Substitutions in a nanobody against tubulin-specific chaperone A

The binder covers a helical surface of tubulin-specific chaperone A from Digenea, where acidic and basic side chains lie among nonpolar ones.

Target sequence: MADPRLKKLTISCNVVKRIAKEKKNYEEEFRKETQKYEEKVAQNIEEHDLRMAKAILDESKMIIPDCQMRLDKALVDLNNLIQECEGELAETEQFKEAKSTYLSYSHTEDQLN

The binder is a nanobody (VHH) of 126 residues, with the binding loops CDR1, CDR2 and CDR3.

Starting sequence: QVQLVESGGGLVQAGGSLRLSCAASGRLLRFYSIGWYRQAPGKQRELVAAIGRGGGTEYGDFVKGRFTISRGNAKNTVYLQMNSLSVEDTAVYYCAAEFGFLSTGVDLEPEEIEYWGQGTQVTVSS

Computed backbone of the complex, before any changes:
Amino acid sequence: MADPRLKKLTISCNVVKRIAKEKKNYEEEFRKETQKYEEKVAQNIEEHDLRMAKAILDESKMIIPDCQMRLDKALVDLNNLIQECEGELAETEQFKEAKSTYLSYSHTEDQLN
Amino acid sequence: QVQLVESGGGLVQAGGSLRLSCAASGRLLRFYSIGWYRQAPGKQRELVAAIGRGGGTEYGDFVKGRFTISRGNAKNTVYLQMNSLSVEDTAVYYCAAEFGFLSTGVDLEPEEIEYWGQGTQVTVSS
């Protein structure tokens, strides 16, 4: 029977990976929406359409810090779970993947301090 | 916060059809994937269908082409058209929302789901 903490490690690790990928995608979306908005301003399009474009741009900007907060929380949760499991599960593939994921997405300089 | 309200459940005879609706509301909703899960008595919740931001869909293996997930023009409503229902489809059906894109091959465990609706009962009689 598998230790239920192994499933928790895998889930927590997957959450970090998914949020990190989503943040990267939203940063690119924001760059694209900024360009689209600037083009529409330059074309002097109808006020209603311009308001719609601005709303889309604003949401694209807002999601990035929200996504960062979600990533930061997910990293804290993953690290806590790693510490909880380190004594008994350190040789498992799930633990090794979780540790590798944590190190990949956390700042190494923050860890040294 | 995201709120999810299901409707359209009820009693139907085997071979019949139902259309479930999930009305979603909340901040930054367009960044959430929305899907349907179901839970029969004594069973675990299982994916029925999910629809992502780009319109990509995934279905549980048991669906076998009988159900179709779609998004309404208002984009805050997600529908599940259920055809050729059998008694084995009897369950509580839940709308679910999770942050991010629906990625091909991503099987979200129920523990990863951030928001659930209250559920709507579907009962299929013979």

Numbering is sequential along each chain and follows no antibody scheme. All structures here, and all verdicts on whether binding rises, falls or holds, are computed rather than measured. Each candidate is made from the best design so far, called the parent, and is compared with it.

1. Problem: What follows when p.Glu109Gly removes an acidic side chain from CDR3? Solution: Predicted binding is about the same, and the parent stays. Neither the glutamate nor the glycine makes a lasting contact with the target, so in this parent there seems to be little to lose.

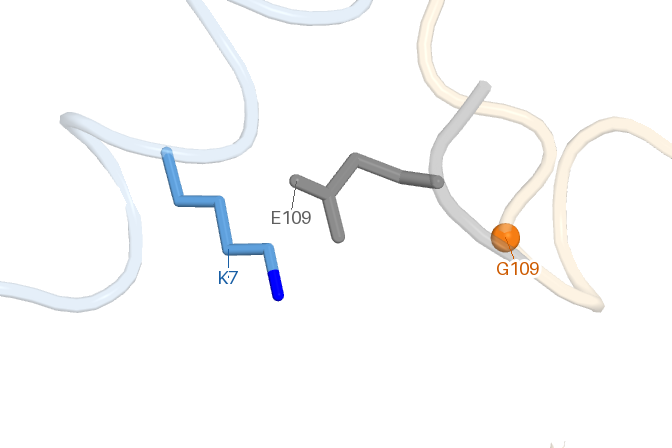
The p.Glu109Gly site with target Lys7, showing the old side chain in gray, the new one in orange and the target in blue. These views use one predicted model apiece and draw its polar contacts as dashes; the discussion ignores those that don't recur across predictions.

2. Problem: How does p.Phe101Ile, an aromatic-to-aliphatic substitution in CDR3, fare? Solution: It ranks level with the parent and is not kept. Isoleucine retains the backbone hydrogen bond and packing with target Glu22 but loses the ring's contact with target Tyr26. The backbone of binder Phe99 gains a hydrogen bond to target Arg18, which may offset that loss.

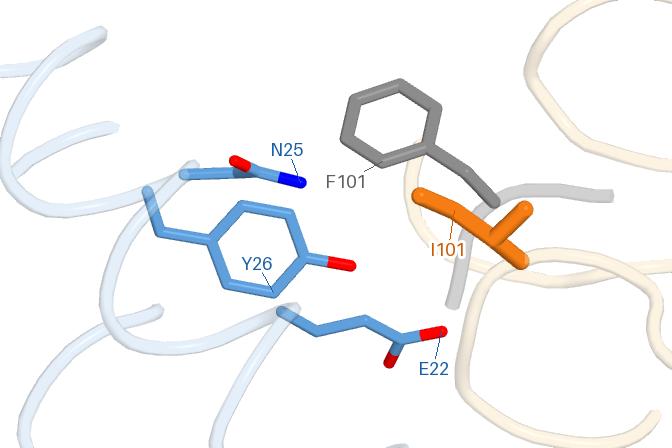
Substitution p.Phe101Ile beside target Glu22, Asn25 and Tyr26.

3. Problem: In CDR1, p.Arg30Trp exchanges a positive charge for a broad ring; what is the effect? Solution: The modelled interaction gets much weaker. Arg30 forms salt bridges with target Glu29 and Glu59 and hydrogen bonds to target Ser60 and the backbone of Ile56. The tryptophan candidate cannot be placed reliably on the target, plausibly because a rigid, neutral ring cannot serve this acidic, polar site.

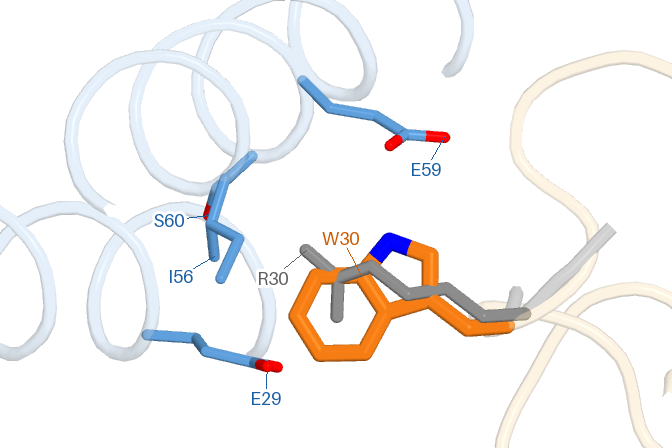
Substitution p.Arg30Trp with target Glu29, Ile56, Glu59 and Ser60.

4. Problem: What does p.Phe31Asp do at the next CDR1 position? Solution: The predicted effect is strongly negative. Phe31 lies against target Tyr26, Glu59 and Ile63, whereas aspartate yields no dependable arrangement of the complex. The likely costs are the lost ring and a negative charge brought close to Glu59.

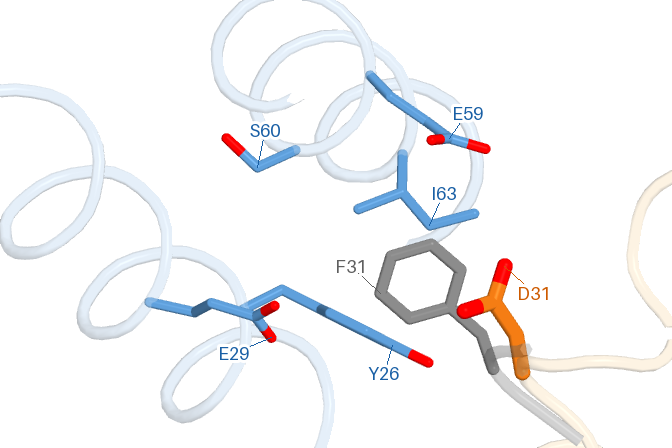
Substitution p.Phe31Asp with target Tyr26, Glu29, Glu59, Ser60 and Ile63.

5. Problem: And if that position stays nonpolar, as in p.Phe31Leu? Solution: This candidate also ranks far lower. Its placement is too uncertain to read new contacts from it. Hydrophobicity alone appears insufficient, and the flat shape of phenylalanine may be what suits target Tyr26, Glu59 and Ile63.

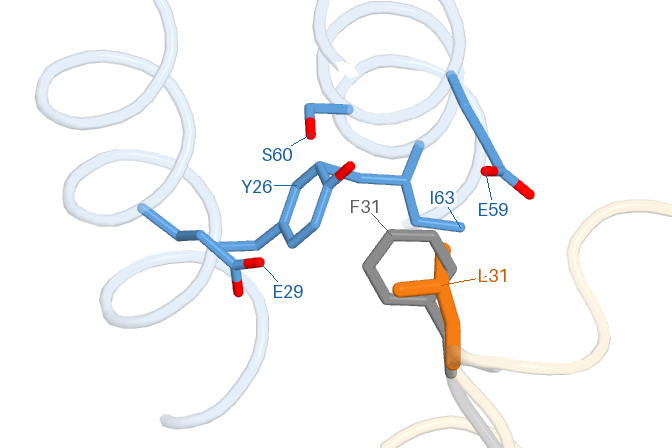
Substitution p.Phe31Leu among target Tyr26, Glu29, Glu59, Ser60 and Ile63.

6. Problem: What comes of p.Glu111Asp, which shortens a CDR3 side chain and preserves its charge? Solution: The ranking hardly moves, so glutamate remains. Neither acid engages the target steadily in this parent. A hydrogen bond appears between the backbone of binder Phe99 and target Arg18, without evident benefit.

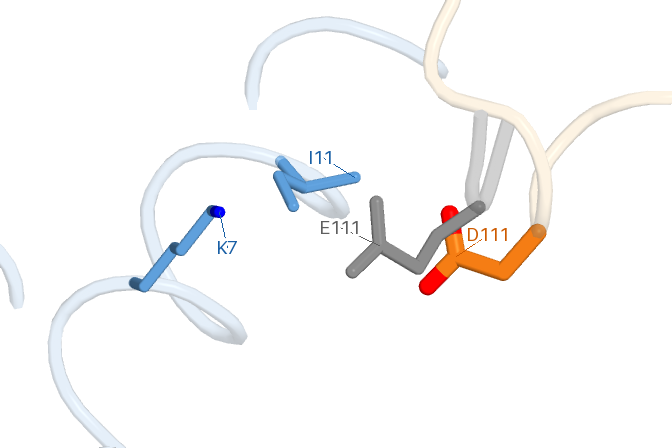
Substitution p.Glu111Asp with target Lys7 and Ile11.

7. Problem: How does CDR2 respond to p.Arg53Gln, a neutral amide in place of a charge? Solution: The modelled interaction is essentially unchanged, and the parent stands. A salt bridge with target Glu29 gives way to a hydrogen bond with target Tyr26. One polar contact may compensate for the other, so this salt bridge looks replaceable.

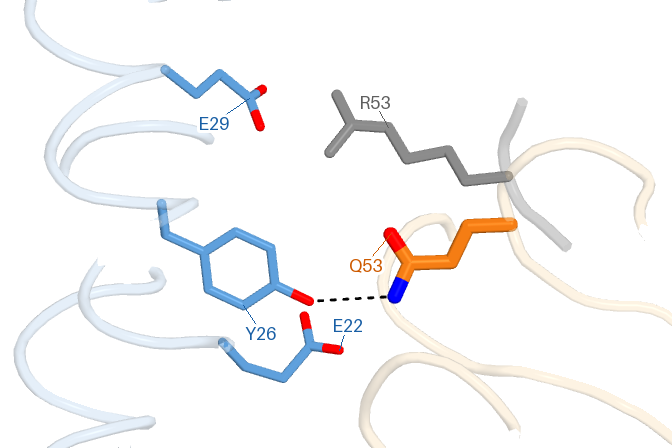
Substitution p.Arg53Gln beside target Glu22, Tyr26 and Glu29.

8. Problem: Back in CDR3, where does p.Phe101Leu rank? Solution: It roughly ties with the parent and is set aside. Like isoleucine, leucine preserves the contacts with target Glu22 and gives up target Tyr26, while the backbone of binder Phe99 bonds to target Arg18. Together the two candidates suggest that the ring at 101 is dispensable.

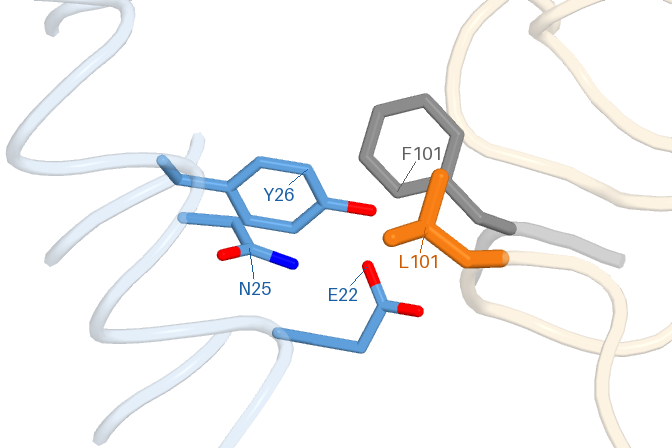
Substitution p.Phe101Leu beside target Glu22, Asn25 and Tyr26.

9. Problem: What happens when p.Phe31Trp puts a larger aromatic group into CDR1? Solution: Predicted binding is weaker. Tryptophan still meets target Tyr26, Glu59 and Ile63 and also reaches Glu29 and Ser60. However, binder Arg30 loses its salt bridge to Glu29 and its hydrogen bond to target Ile56, and binder Leu28 loses touch with Glu59. The bigger ring seems to gain contacts at its neighbours' expense.

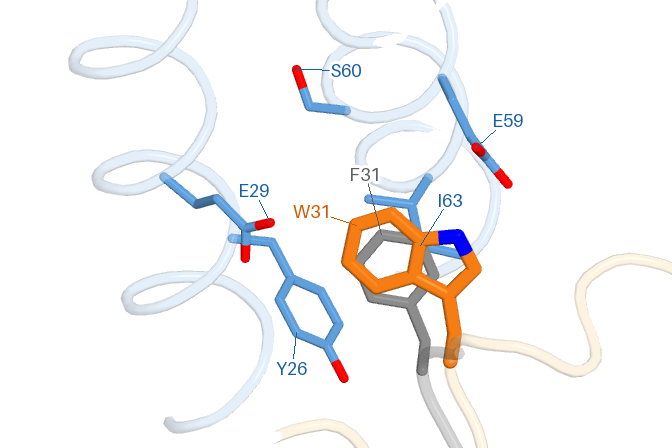
Substitution p.Phe31Trp with target Tyr26, Glu29, Glu59, Ser60 and Ile63.

10. Problem: Elsewhere in CDR1, p.Leu28Phe enlarges a nonpolar side chain; with what result? Solution: The modelled interaction gets stronger, and this candidate becomes the parent. Phenylalanine keeps leucine's contacts with target Glu59, Met62 and Ile63 and extends to Asp66, while binder Glu98 now also rests against target Arg18. The ring probably covers this stretch of helix more fully.

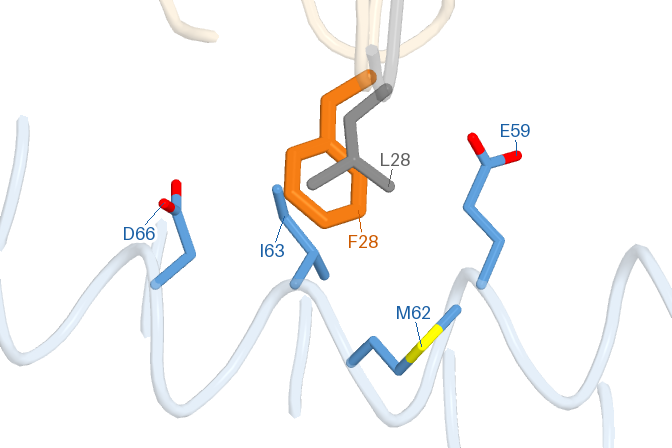
Substitution p.Leu28Phe with target Glu59, Met62, Ile63 and Asp66.

11. Problem: Does it matter if p.Thr104Ser takes a methyl group from CDR3? Solution: The predicted effect is neutral, and threonine stays. Neither residue has a persistent partner on the target in this setting, which fits the outcome.

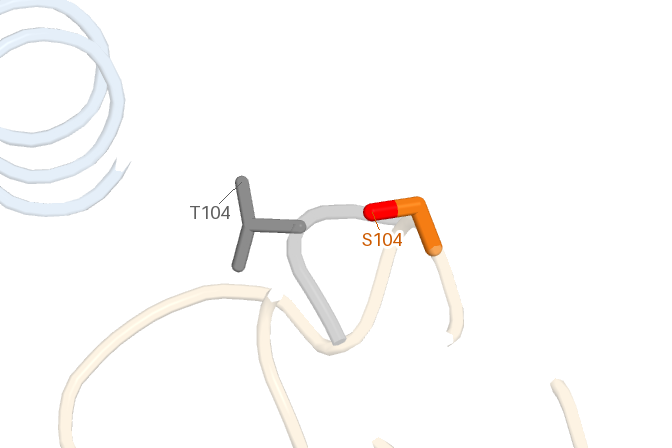
Substitution p.Thr104Ser, with the old binder overlaid on the new pose and no target residue near enough to draw.

12. Problem: What does a small polar residue do in CDR1, as in p.Phe31Ser? Solution: The candidate ranks lower. Serine replaces the ring's packing with hydrogen bonds to target Glu22 and Tyr26. Binder Arg30 and Arg53 also pick up Tyr26, and Arg53 pairs with Glu22. In exchange, binder Phe28, Arg30 and Phe99 lose contacts with target Glu59, Ser60 and Tyr26, respectively. The new polar network may explain why serine costs less than leucine or aspartate, though it falls short of phenylalanine.

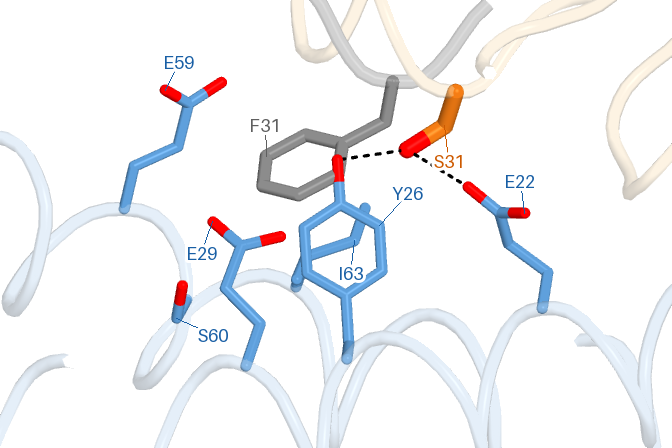
Substitution p.Phe31Ser with target Glu22, Tyr26, Glu29, Glu59, Ser60 and Ile63.

13. Problem: How does p.Arg30Tyr, which offers a ring with a hydroxyl, perform in CDR1? Solution: Predicted binding is far weaker. No trustworthy placement emerges, just as with tryptophan. Tyrosine can donate a hydrogen bond but cannot form arginine's salt bridges with target Glu29 and Glu59, which points to a need for positive charge here.

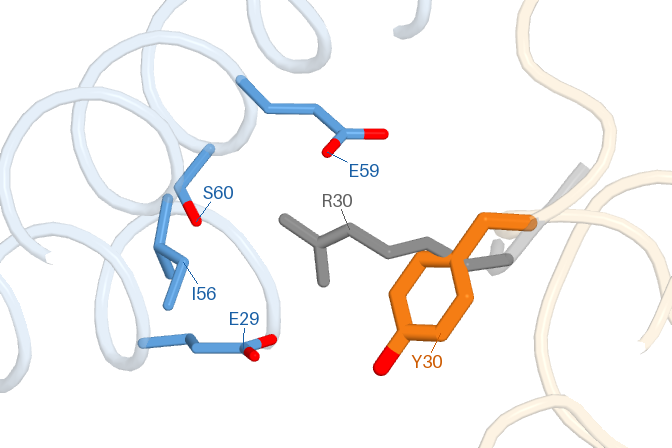
Substitution p.Arg30Tyr with target Glu29, Ile56, Glu59 and Ser60.

14. Problem: What is the effect of adding an acid to CDR1 through p.Tyr32Glu? Solution: The candidate ranks much worse. Tyr32 hydrogen bonds to target Arg70, and although glutamate could in principle pair with arginine, it finds no stable partner. The binder shifts: its Arg30 loses target Ser60, and its Phe31 leaves target Tyr26 and Glu59. New contacts from binder Arg30 to target Ile63 and from binder Glu112 to target Asn14 apparently cannot compensate. Tyrosine may help seat the whole loop.

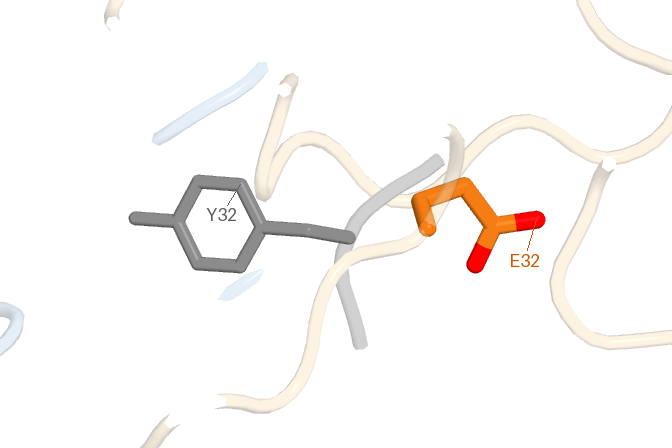
Substitution p.Tyr32Glu, with the old binder overlaid on the new pose and no target residue within drawing range.

15. Problem: Suppose p.Phe28Lys brings a positive charge into CDR1; what then? Solution: The predicted effect is large and negative. Phe28 covers target Glu59, Met62, Ile63 and Asp66, while the lysine candidate has no well-defined position on the target. Despite the nearby acids, nonpolar contact with Met62 and Ile63, which leucine also provides, seems to matter more than opposite charge.

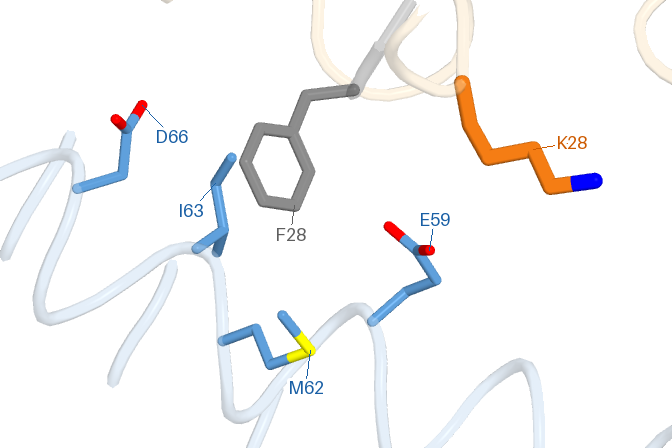
Substitution p.Phe28Lys with target Glu59, Met62, Ile63 and Asp66.

16. Problem: Where does p.Phe99Leu, a smaller nonpolar residue in CDR3, leave the design? Solution: It ranks higher and becomes the parent. Leucine keeps the packing against target Tyr26 and Arg70, gives up Ile63 and Cys67, and adds a backbone hydrogen bond to Arg18. Binder Phe101 lets go of target Glu22, binder Ser103 hydrogen bonds to it instead, and binder Glu112 gains a backbone hydrogen bond to Arg18. The benefit may come from this wider resettling of CDR3, since the bond from position 99 to Arg18 also appears in neutral candidates.

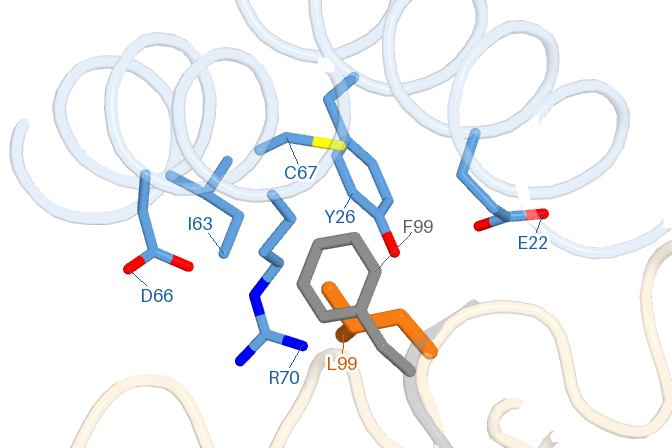
Substitution p.Phe99Leu with target Glu22, Tyr26, Ile63, Asp66, Cys67 and Arg70.

17. Problem: What changes when p.Gly105Asp gives a CDR3 glycine an acidic side chain? Solution: Predicted binding holds about steady, and glycine is retained. The position has no sustained contact with the target before or after, so the added charge presumably sits clear of the interface.

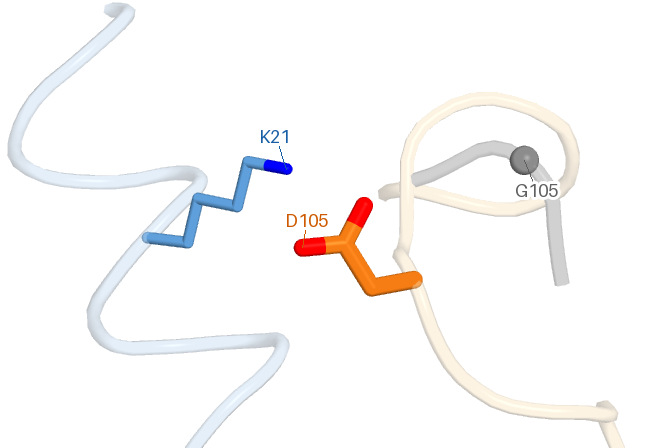
Substitution p.Gly105Asp with target Lys21, the old binder overlaid on the new pose.

18. Problem: How does reversing a CDR3 charge with p.Glu111Arg turn out? Solution: The modelled interaction gets far weaker. In this parent Glu111 rests on target Ile11, a contact arginine does not maintain. Binder Ser103 also loses its hydrogen bond to target Glu22, and target Arg18 loses the packing of binder Thr104 and the backbone bond from binder Glu112. Repulsion from nearby target Lys7 may unsettle the loop, which would fit the earlier tolerance of aspartate.

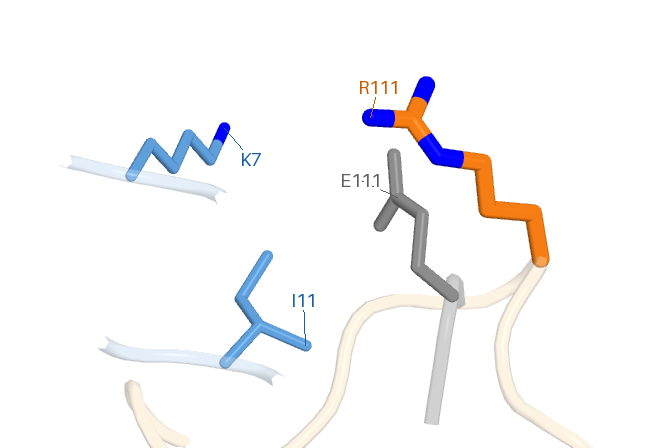
Substitution p.Glu111Arg with target Lys7 and Ile11.

The best design overall carries p.Leu28Phe + p.Phe99Leu. It ranks far better than the starting nanobody, and its interface is predicted with moderate confidence.

Final sequence: QVQLVESGGGLVQAGGSLRLSCAASGRFLRFYSIGWYRQAPGKQRELVAAIGRGGGTEYGDFVKGRFTISRGNAKNTVYLQMNSLSVEDTAVYYCAAELGFLSTGVDLEPEEIEYWGQGTQVTVSS

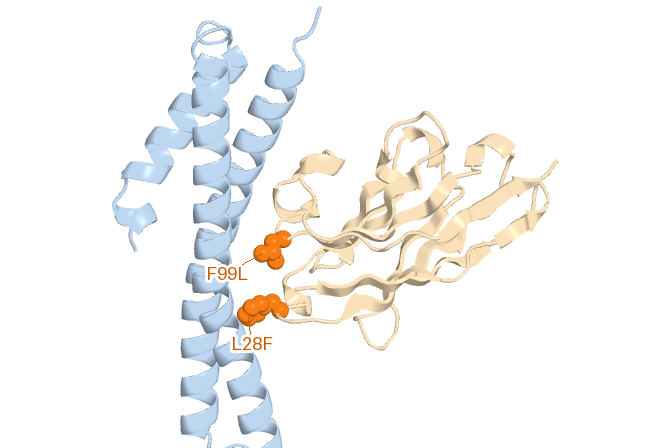
The whole final complex, with the target in pale blue, the binder in pale orange and side chains that differ from the start as orange spheres.

What, then, does this target want from a binder? The predictions favor a closely fitted CDR1. Binder Phe28 spreads over target Met62 and Ile63, binder Arg30 pairs with target Glu29 and Glu59, binder Phe31 fits against target Tyr26 and Ile63, and binder Tyr32 hydrogen bonds to target Arg70. In CDR3 they favor leucine over phenylalanine at 99, along with an acidic stretch facing basic residues. There binder Glu109 pairs with target Lys7, binder Glu98 and Glu112 with target Arg18, and binder Glu114 with target Arg70, although these pairings are not tested individually in the final design.

The predictions argue against lysine at binder position 28, neutral aromatic rings at 30, any of the tested replacements for phenylalanine at 31, glutamate at 32 and arginine at 111. Positions 53, 101, 104, 105 and 109 tolerate the substitutions tried, but that tolerance may depend on the parent, because binder Thr104, Glu109 and Glu111 lack steady contacts at the start and all touch the target in the final model.